The target is a DUF4168 domain-containing protein from Polaribacter, and the binder is a nanobody.

Target sequence: MKKVVLLVFIVLISLSTYSQKRFETAAKTTVEKMQKVISISEAEAEAIYKVELNSNKKRAEVRKENAGNKTEIQALMKEINQDKFQEIRKIIGKKKFQEWSSFLKEERSKK

Starting nanobody sequence, numbered sequentially along the chain: DVQLVESGGGLVQPGGSLRLSCAASESISSTDYMAWYRQGPGEQRELVAVIDGDGSAGYADSVKGRFTISRDNAKNMVYLLMSNLRPEDTAVYYCNRLPGGPWGQGTQVTVSS

The two are predicted to dock like this:
């Protein structure tokens, strides 16, 4: 019985760690893509990583807490994305943000 | 929003040092990043340094090895120790947090002989 409780606890810790690592990897991938498109400093990359990581976590929470409510999820996703882009613009400035935004718009048009 | 007040600027000779301070009106979350920006004459504001709640820091290439950002969460303070100052470091320096709030007045640093 104590071994089963310990195993469940270890599994729960492992699942939490796996989710955190996935969010971190996604944030790093976005920063790496951004570094290829625009010139950003070490400080800018770390700040953007923080913003991206927080946004990834927020989106996952919204989907979990609002499962089955597509309209509510859509509205909250829009708000999270707007907040994210506002923070990135503050970090890198207007000119670099316009360059990044143009790249993203062009990528979307390839579908 | 948290109010942030910058101080410690002044006139200094090239090669000199200054320590900037940033006082927060309220507790800063240990998970928030704190940052220093600067804006030189006729320039856009640029990020100079960032620090997370654990003390991990990042720097702009132009200041790396010369500037050190630090924070004291118990005192609601953020610092920027600037060493080996150069004329191109002349700017108004601002602190802010991530996620940020409105900009303060900043503190002027002038590096001139």
């Amino acid at each position: 019985m104590k071994k089963v409780v310990l195993l469940v606890f270890i599994v729960l810790i492992s699942l939490s760690t796996y989710s955190q690592k996935r969010f971190e990897t996604a944030a790093k991938t976005t920063v790496e893509k951004m570094q290829k498109v625009i010139s950003i400093s070490e400080a800018e990359a770390e700040a953007i990583y923080k913003v991206e990581l927080n946004s990834n976590k927020k989106r996952a929470e919204v989907r979990k807490e609002n499962a089955g409510n597509k309209t509510e999820i859509q509205a909250l996703m829009k708000e999270i994305n707007q907040d994210k882009f506002q923070e990135i613009r503050k970090i890198i400035g207007k000119k670099k943000f316009q360059e990044w935004s143009s790249f993203l718009k062009e990528e979307r048009s390839k579908k | 929003d948290v109010q942030l007040v910058e101080s410690g600027g002044g006139l200094v000779q090239p090669g000199g040092s200054l320590r900037l301070s940033c006082a927060a009106s309220e507790s800063i979350s240990s998970t928030d990043y704190m940052a220093w920006y600067r804006q030189g004459p006729g320039e856009q504001r640029e990020l100079v340094a960032v620090i997370d709640g654990d003390g991990s820091a990042g720097y702009a290439d132009s200041v790396k090895g010369r500037f050190t950002i630090s924070r004291d969460n118990a005192k609601n303070m953020v610092y920027l120790l600037m060493s080996n100052l150069r004329p191109e470091d002349t700017a108004v320096y601002y602190c802010n947090r991530l996620p940020g709030g409105p900009w303060g007045q900043g503190t002027q640093v002038t590096v001139s002989s």

Every structure here is computed, and so is every outcome: a change in binding means a change in how a structure prediction model scores the variant's interface, not a laboratory measurement.

## Thr31Asn

What happens when Thr31, in the nanobody's CDR1, becomes asparagine? In the starting design, which is the first working design, the backbone of Thr31 hydrogen-bonds to the target's Lys50. The substitution exchanges one small polar side chain for another.

Prediction: Binding is essentially unchanged, and the working design stays as it was. Asn31 keeps the same backbone hydrogen bond to target Lys50. Because the backbone makes this contact, the side chain probably matters little.

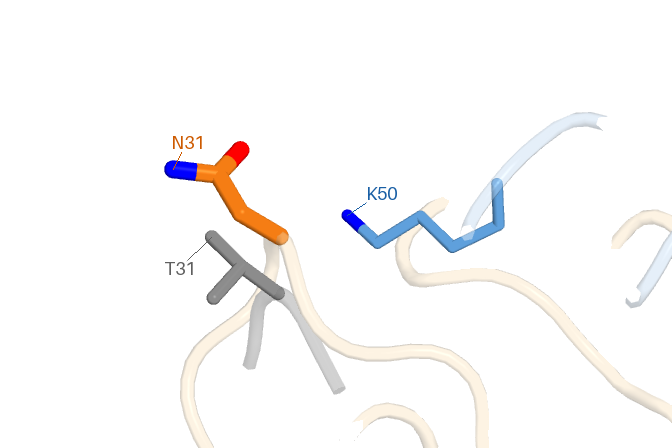
Close-up of Thr31Asn, with the old side chain in gray, the new one in orange and the target's Lys50 in blue. Dashes in these pictures mark polar contacts in a single prediction; the text goes by what most predictions agree on, which may be fewer bonds.

## Pro99Tyr

Can a large aromatic side chain find a place at position 99, in CDR3? Pro99 makes only slight contact with the target's Glu87. The substitution to tyrosine adds a ring and a hydroxyl group.

Prediction: This variant is superior by the score and becomes the working design. Tyr99 lies against target Val51, Asp83 and Glu87, and its backbone hydrogen-bonds to Glu87, replacing a similar bond from the nanobody's Gly100. Nearby, the backbone of Arg97 gains a hydrogen bond to target Lys90, and Leu98 now reaches Lys50. The larger aromatic surface is a likely reason for the gain.

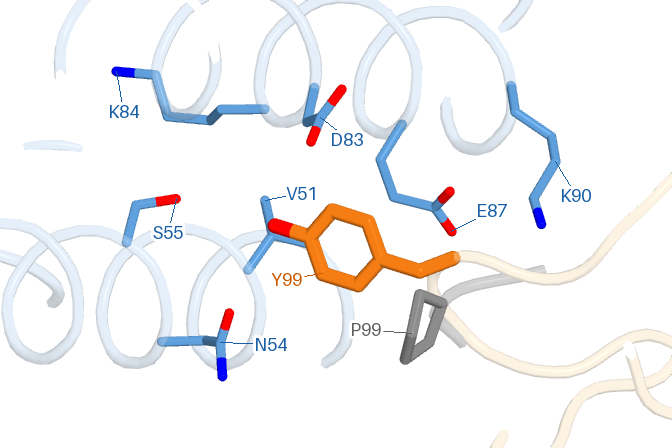
Close-up of Pro99Tyr, with target residues Val51, Asn54, Ser55, Asp83, Lys84, Glu87 and Lys90.

## Ser56Val

Would a nonpolar side chain serve better at position 56, in CDR2? Ser56 is small and polar, and it only just reaches the target's Glu46. Valine is slightly larger and has no polar group.

Prediction: The substitution is strongly disfavored by the calculation, so Ser56 stays. The model does not settle on a reliable placement for the variant, which leaves no new contacts to interpret. One possible reason is that a nonpolar side chain is a poor neighbor for the charged Glu46.

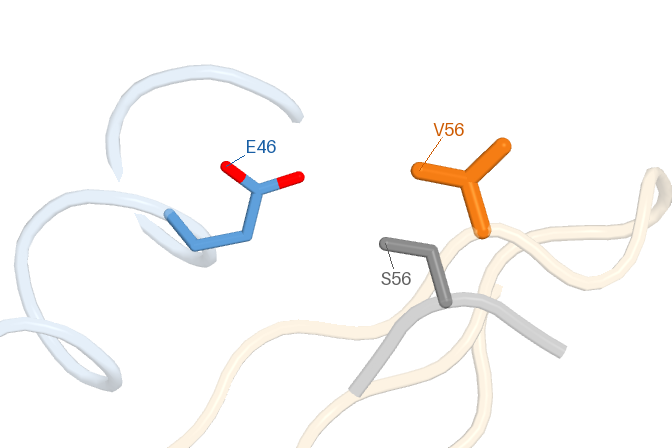
Close-up of Ser56Val, with the target's Glu46.

## Tyr99Leu

Does position 99 need an aromatic ring, or will any sizable nonpolar side chain do? In the working design, Tyr99 rests on target Val51, Asp83 and Glu87, and its backbone hydrogen-bonds to Glu87. Leucine is nonpolar but has neither ring nor hydroxyl.

Prediction: Binding is greatly reduced, and Tyr99 is kept. The variant has no dependable modelled pose, so its contacts cannot be read. The result suggests that nonpolar bulk alone does not replace tyrosine here.

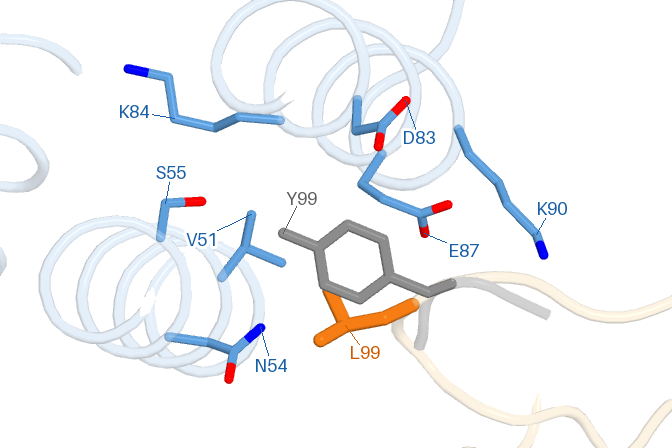
Close-up of Tyr99Leu, with target residues Val51, Asn54, Ser55, Asp83, Lys84, Glu87 and Lys90.

## Gly100Arg

Could a positive charge be added next door, at CDR3 position 100? Gly100 has no side chain and sits near the target's Glu87 and Lys90, with little contact to either. Arginine is long and positively charged, so it could attract the first and repel the second.

Prediction: The substitution is predicted to impair binding severely, and the working design does not change. The model offers no trustworthy placement of Arg100. Its bulk may be hard to fit where glycine sat, though no contacts are available to confirm this.

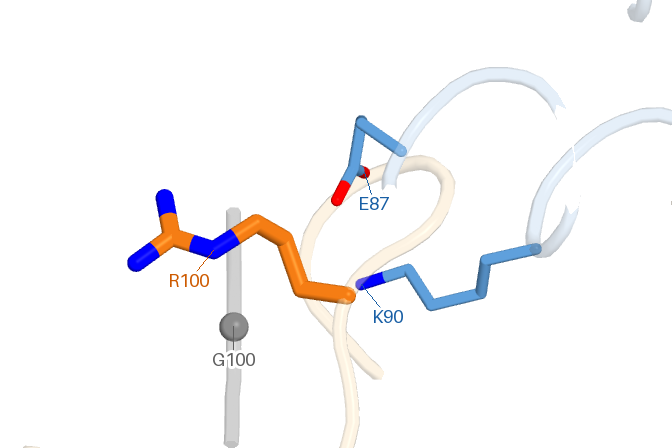
Close-up of Gly100Arg, the variant laid onto the earlier design's pose, with target residues Glu87 and Lys90.

## Tyr33Leu

What if an aromatic residue in CDR1 gives way to an aliphatic one? Tyr33 hydrogen-bonds with the target's Glu46 and lies against Glu46, Ala47 and Lys50. Leucine can still offer a nonpolar surface, but not the hydrogen bond.

Prediction: Binding is improved, and Leu33 joins the working design. It keeps contact with target Ala47 and Lys50 while giving up Glu46. Elsewhere, the nanobody's Asp52 gains a salt bridge with Lys50, while Leu98 loses its contact with Ile91. The new charge pair may help offset the lost hydrogen bond.

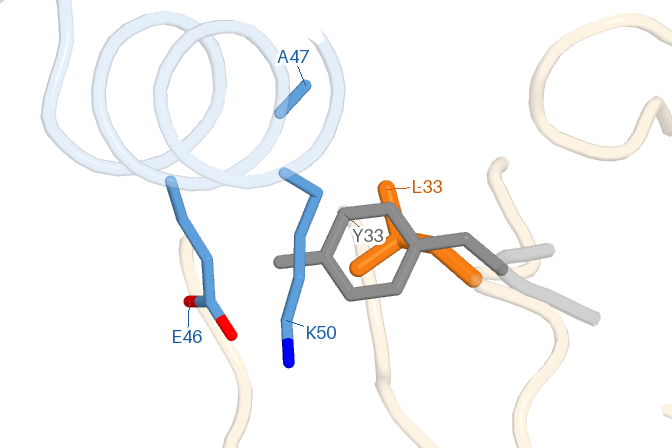
Close-up of Tyr33Leu, with target residues Glu46, Ala47 and Lys50.

## Gly58Leu

Is there room for a side chain at position 58, in CDR2? Gly58 passes close to the target's Glu42, Ala43 and Glu46 but makes little contact with them. Leucine brings considerable nonpolar bulk.

Prediction: This variant is far inferior by the score, and Gly58 remains. No pose emerges with confidence. The likely problem is size, since the added side chain would have to fit where glycine already runs close to the target.

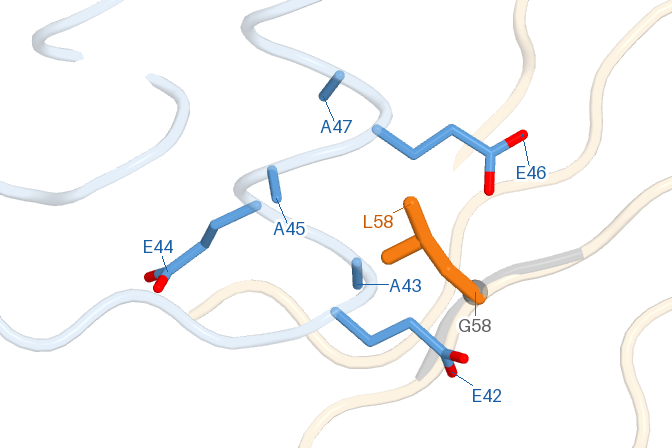
Close-up of Gly58Leu, the variant laid onto the earlier design's pose, with target residues Glu42, Ala43, Glu44, Ala45, Glu46 and Ala47.

## Leu98Tyr

If tyrosine suits position 99, does it also suit its neighbor, Leu98? This CDR3 leucine lies against the target's Lys50, Val51 and Glu87. The substitution makes the side chain larger, aromatic and partly polar.

Prediction: The change is predicted to diminish binding sharply, so Leu98 is retained. The modelled pose is too uncertain to show what Tyr98 would touch. The smaller, wholly nonpolar leucine probably fits this spot better.

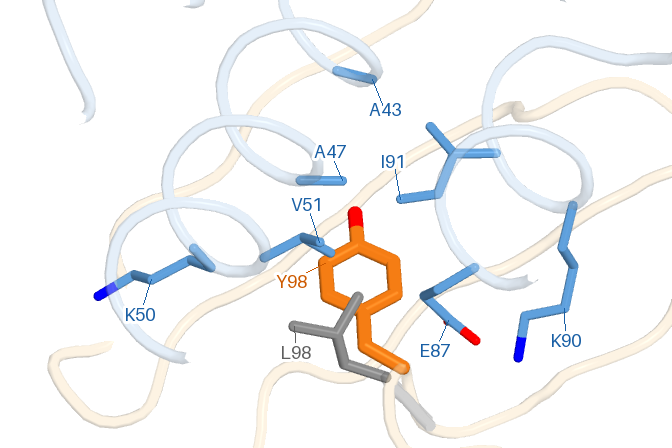
Close-up of Leu98Tyr, the variant laid onto the earlier design's pose, with target residues Ala43, Lys50, Ala47, Val51, Glu87, Lys90 and Ile91.

## Tyr99Pro

Now that position 33 is leucine, can position 99 return to proline? Tyr99 currently lies against target Asp83 and Glu87, with a backbone hydrogen bond to Glu87. Proline is smaller and not aromatic.

Prediction: Binding is much reduced, and the working design keeps Tyr99. Pro99 still touches target Asp83 and Glu87, but the backbone hydrogen bond is gone. So are the one from Arg97 to Lys90 and the contact between Leu98 and Lys50. Asp61 of the nanobody also comes near Glu42, a pairing of like charges. Losing the tyrosine appears to weaken more of CDR3 than this one position.

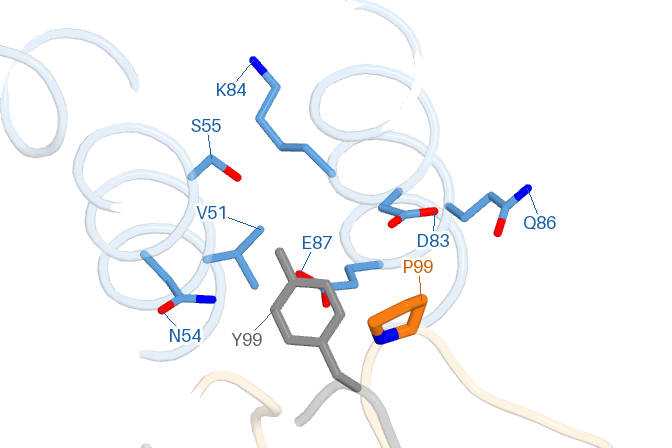
Close-up of Tyr99Pro, with target residues Val51, Asn54, Ser55, Asp83, Lys84, Gln86 and Glu87.

## Arg97Phe

Does the side chain of Arg97 matter when only its backbone is seen to hydrogen-bond with the target's Lys90? This CDR3 substitution replaces a long, positively charged side chain with a nonpolar aromatic one.

Prediction: The calculation disfavors it heavily, and Arg97 stays. The model finds no convincing pose for the variant. The recorded contacts do not explain the size of the loss, since the arginine side chain has no listed contact with the target.

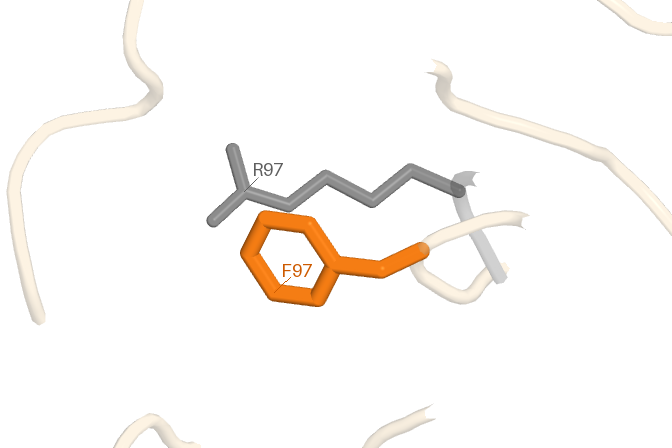
Close-up of Arg97Phe, in which no target residue is close enough to be drawn.

## Tyr99Ile

Might a branched aliphatic residue work at position 99? Tyr99 still lies against target Asp83 and Glu87 and still hydrogen-bonds to Glu87 through its backbone. Isoleucine is nonpolar, without ring or hydroxyl.

Prediction: The variant scores far below the working design, which is unchanged. Again there is no reliable pose to read. Leucine, proline and isoleucine all fall well short here, which is consistent with a need for tyrosine's aromatic ring, its polar group or both.

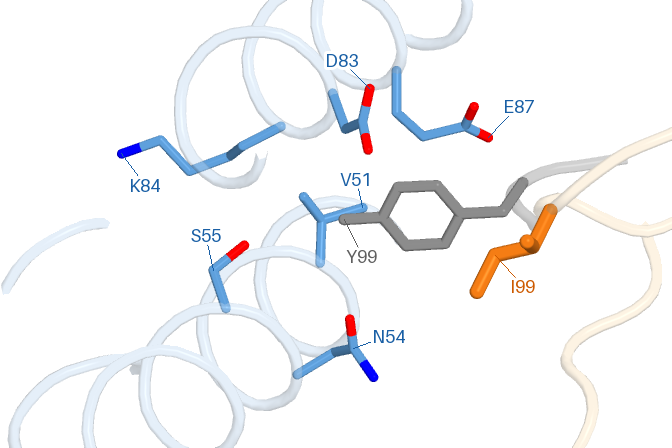
Close-up of Tyr99Ile, the variant laid onto the earlier design's pose, with target residues Val51, Asn54, Ser55, Asp83, Lys84 and Glu87.

## Asp52Asn

What does the negative charge at position 52, in CDR2, contribute? Asp52 forms a salt bridge with the target's Lys50 but also sits close to Glu46, which carries the same charge. Asparagine is nearly the same size, polar and neutral.

Prediction: The substitution is predicted to boost binding, and Asn52 enters the working design. It hydrogen-bonds with target Glu46 and lies against it. The nanobody's Asp32 now forms the salt bridge with Lys50, and Leu33 touches Glu46 as well. Removing the repulsion between like charges is a plausible reason.

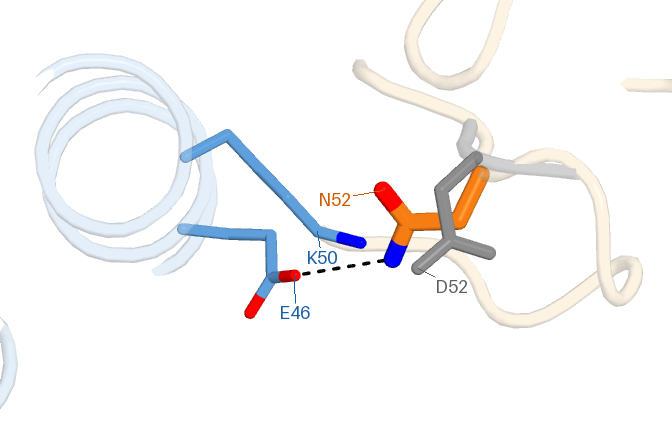
Close-up of Asp52Asn, with target residues Glu46 and Lys50.

## Asn52Glu

What if a negative charge returns to position 52 on a longer side chain? Asn52 hydrogen-bonds with and rests on the target's Glu46. Glutamate could look toward Lys50 for a partner, but it would also face Glu46.

Prediction: Binding is impaired by a wide margin, and Asn52 is kept. The model cannot place the variant with confidence. Repulsion between the new glutamate and target Glu46 is a likely cause.

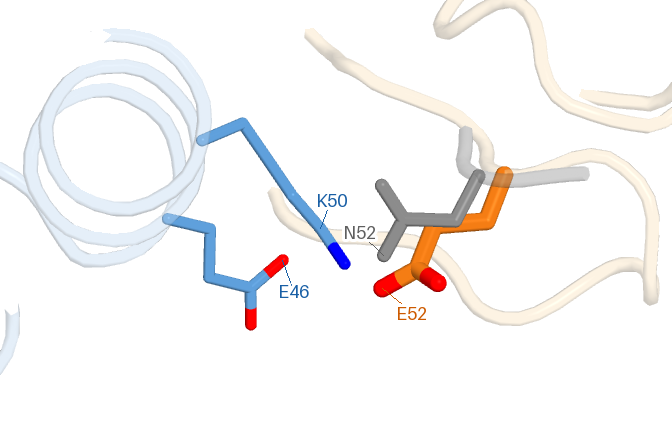
Close-up of Asn52Glu, with target residues Glu46 and Lys50.

## Asp32Gln

Can a neutral polar residue replace Asp32 in CDR1? Asp32 contacts the target's Lys50 and forms a salt bridge with it. Glutamine is longer and uncharged.

Prediction: The variant is inferior by a large margin, so Asp32 remains. Its contacts cannot be read, because no pose is dependable. Glutamine cannot form the salt bridge with positively charged Lys50, which probably contributes to the loss.

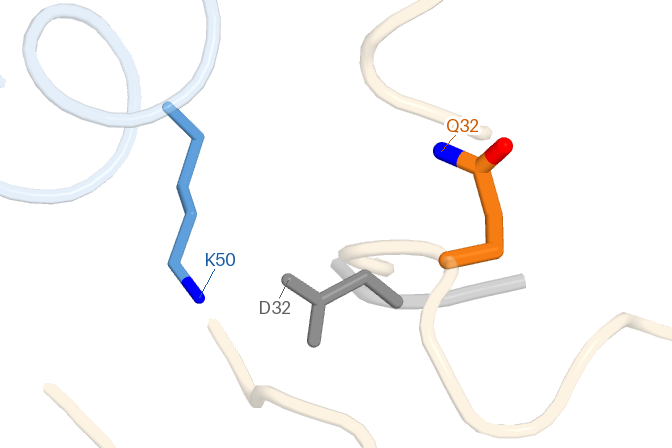
Close-up of Asp32Gln, the variant laid onto the earlier design's pose, with the target's Lys50.

## Val50Tyr

Would more surface help at position 50, in CDR2? Val50 lies against the target's Ala43 and Glu46. Tyrosine is much larger and aromatic.

Prediction: Binding is greatly diminished, and Val50 stays. Tyr50 still touches target Ala43 and Glu46, but the nanobody's Tyr59 loses its backbone hydrogen bonds to Glu42 and Ala43, and Asn52 no longer rests on Glu46. The extra bulk probably disturbs these neighboring contacts.

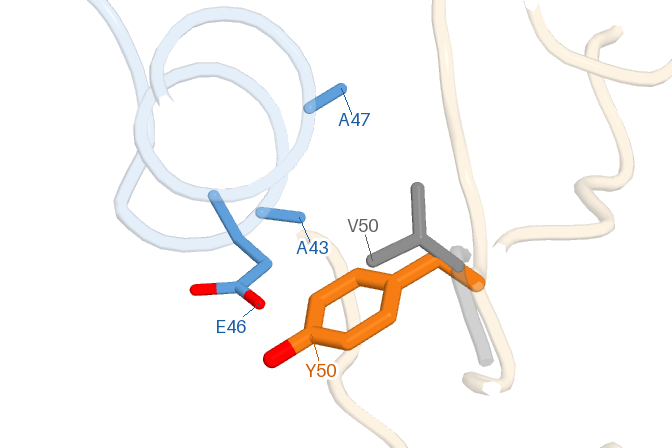
Close-up of Val50Tyr, with target residues Ala43, Glu46 and Ala47.

## Tyr59Phe

Is the hydroxyl group of Tyr59, in CDR2, needed? The backbone of this residue hydrogen-bonds to the target's Glu42 and to the backbone of Ala43. Phenylalanine keeps the ring and drops only the hydroxyl.

Prediction: The score hardly moves, and the working design is left alone. Both backbone hydrogen bonds remain. The hydroxyl seems dispensable, as expected if the backbone does the main work.

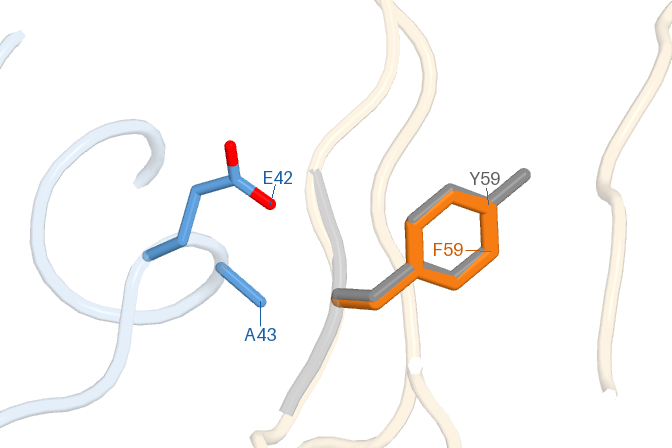
Close-up of Tyr59Phe, with target residues Glu42 and Ala43.

## Ala57Leu

Can a larger nonpolar side chain at position 57, in CDR2, gain a hold on the target? Ala57 only just approaches the target's Glu42.

Prediction: Binding is about the same, and Ala57 is retained. Leu57 has no lasting contact with the target, and Asn52 no longer rests on Glu46. The added bulk probably does little because it finds nothing to touch.

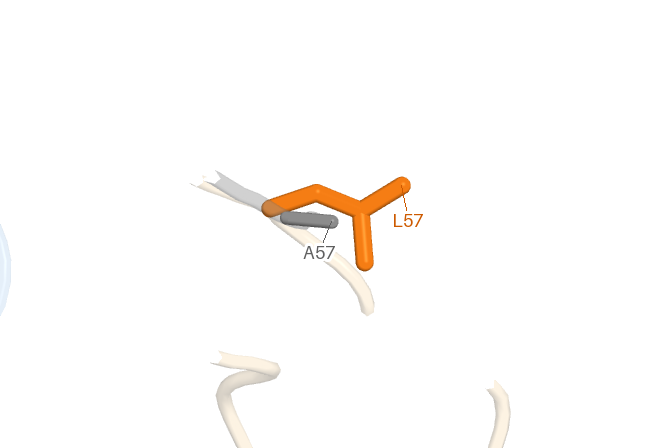
Close-up of Ala57Leu, in which no target residue is close enough to be drawn.

## Asn52Met

Does position 52 need a polar group, or is being neutral enough? Asn52 hydrogen-bonds with the target's Glu46 and lies against it. Methionine is uncharged, longer and nonpolar.

Prediction: The substitution is strongly disfavored, and Asn52 stays. No confident placement is available. Methionine cannot replace asparagine's side-chain polarity beside charged Glu46, a likely reason for the loss.

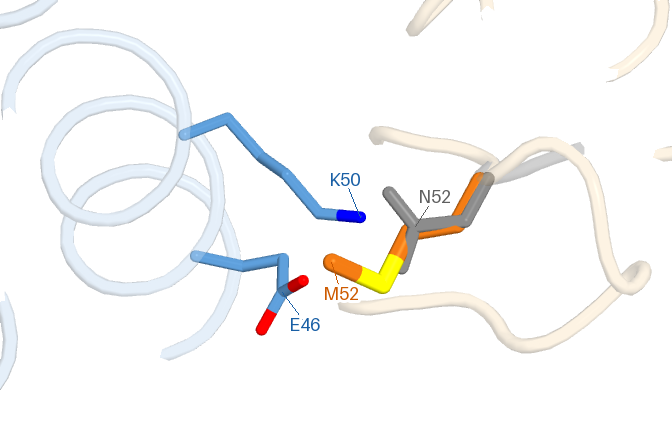
Close-up of Asn52Met, the variant laid onto the earlier design's pose, with target residues Glu46 and Lys50.

## What this target wants from a binder

The best design overall carries Tyr33Leu, Asp52Asn and Pro99Tyr, and its predicted binding is far better than that of the starting design.

Final nanobody sequence: DVQLVESGGGLVQPGGSLRLSCAASESISSTDLMAWYRQGPGEQRELVAVINGDGSAGYADSVKGRFTISRDNAKNMVYLLMSNLRPEDTAVYYCNRLYGGPWGQGTQVTVSS

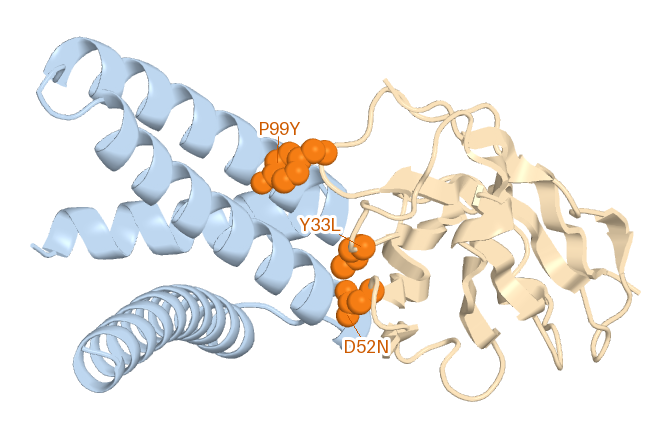
The whole final complex, with the target in pale blue, the nanobody in pale orange and the side chains that differ from the start shown as orange spheres.

The predictions favor a binder that matches the target's charges and keeps its bulk where there is room. At position 52, a short, neutral, polar asparagine suits target Glu46 better than aspartate, glutamate or methionine. At position 32, a negative charge facing Lys50 is favored over neutral glutamine.

In CDR3, tyrosine at position 99 outperforms proline, leucine and isoleucine beside Asp83 and Glu87, while leucine is preferred to tyrosine at 98. Leucine also improves on tyrosine at 33, and valine is better than tyrosine at 50, so aromatic bulk helps only in some places. Arginine is preferred to phenylalanine at 97, for reasons the contacts leave open.

Backbone hydrogen bonds from positions 31 and 59 tolerate the one similar side chain tried at each. The predictions advise against leucine at Gly58, arginine at Gly100 and valine at Ser56. Leucine at 57 brings no gain. Most of these positions were tested with a single substitution, so they show what to avoid more clearly than what is ideal.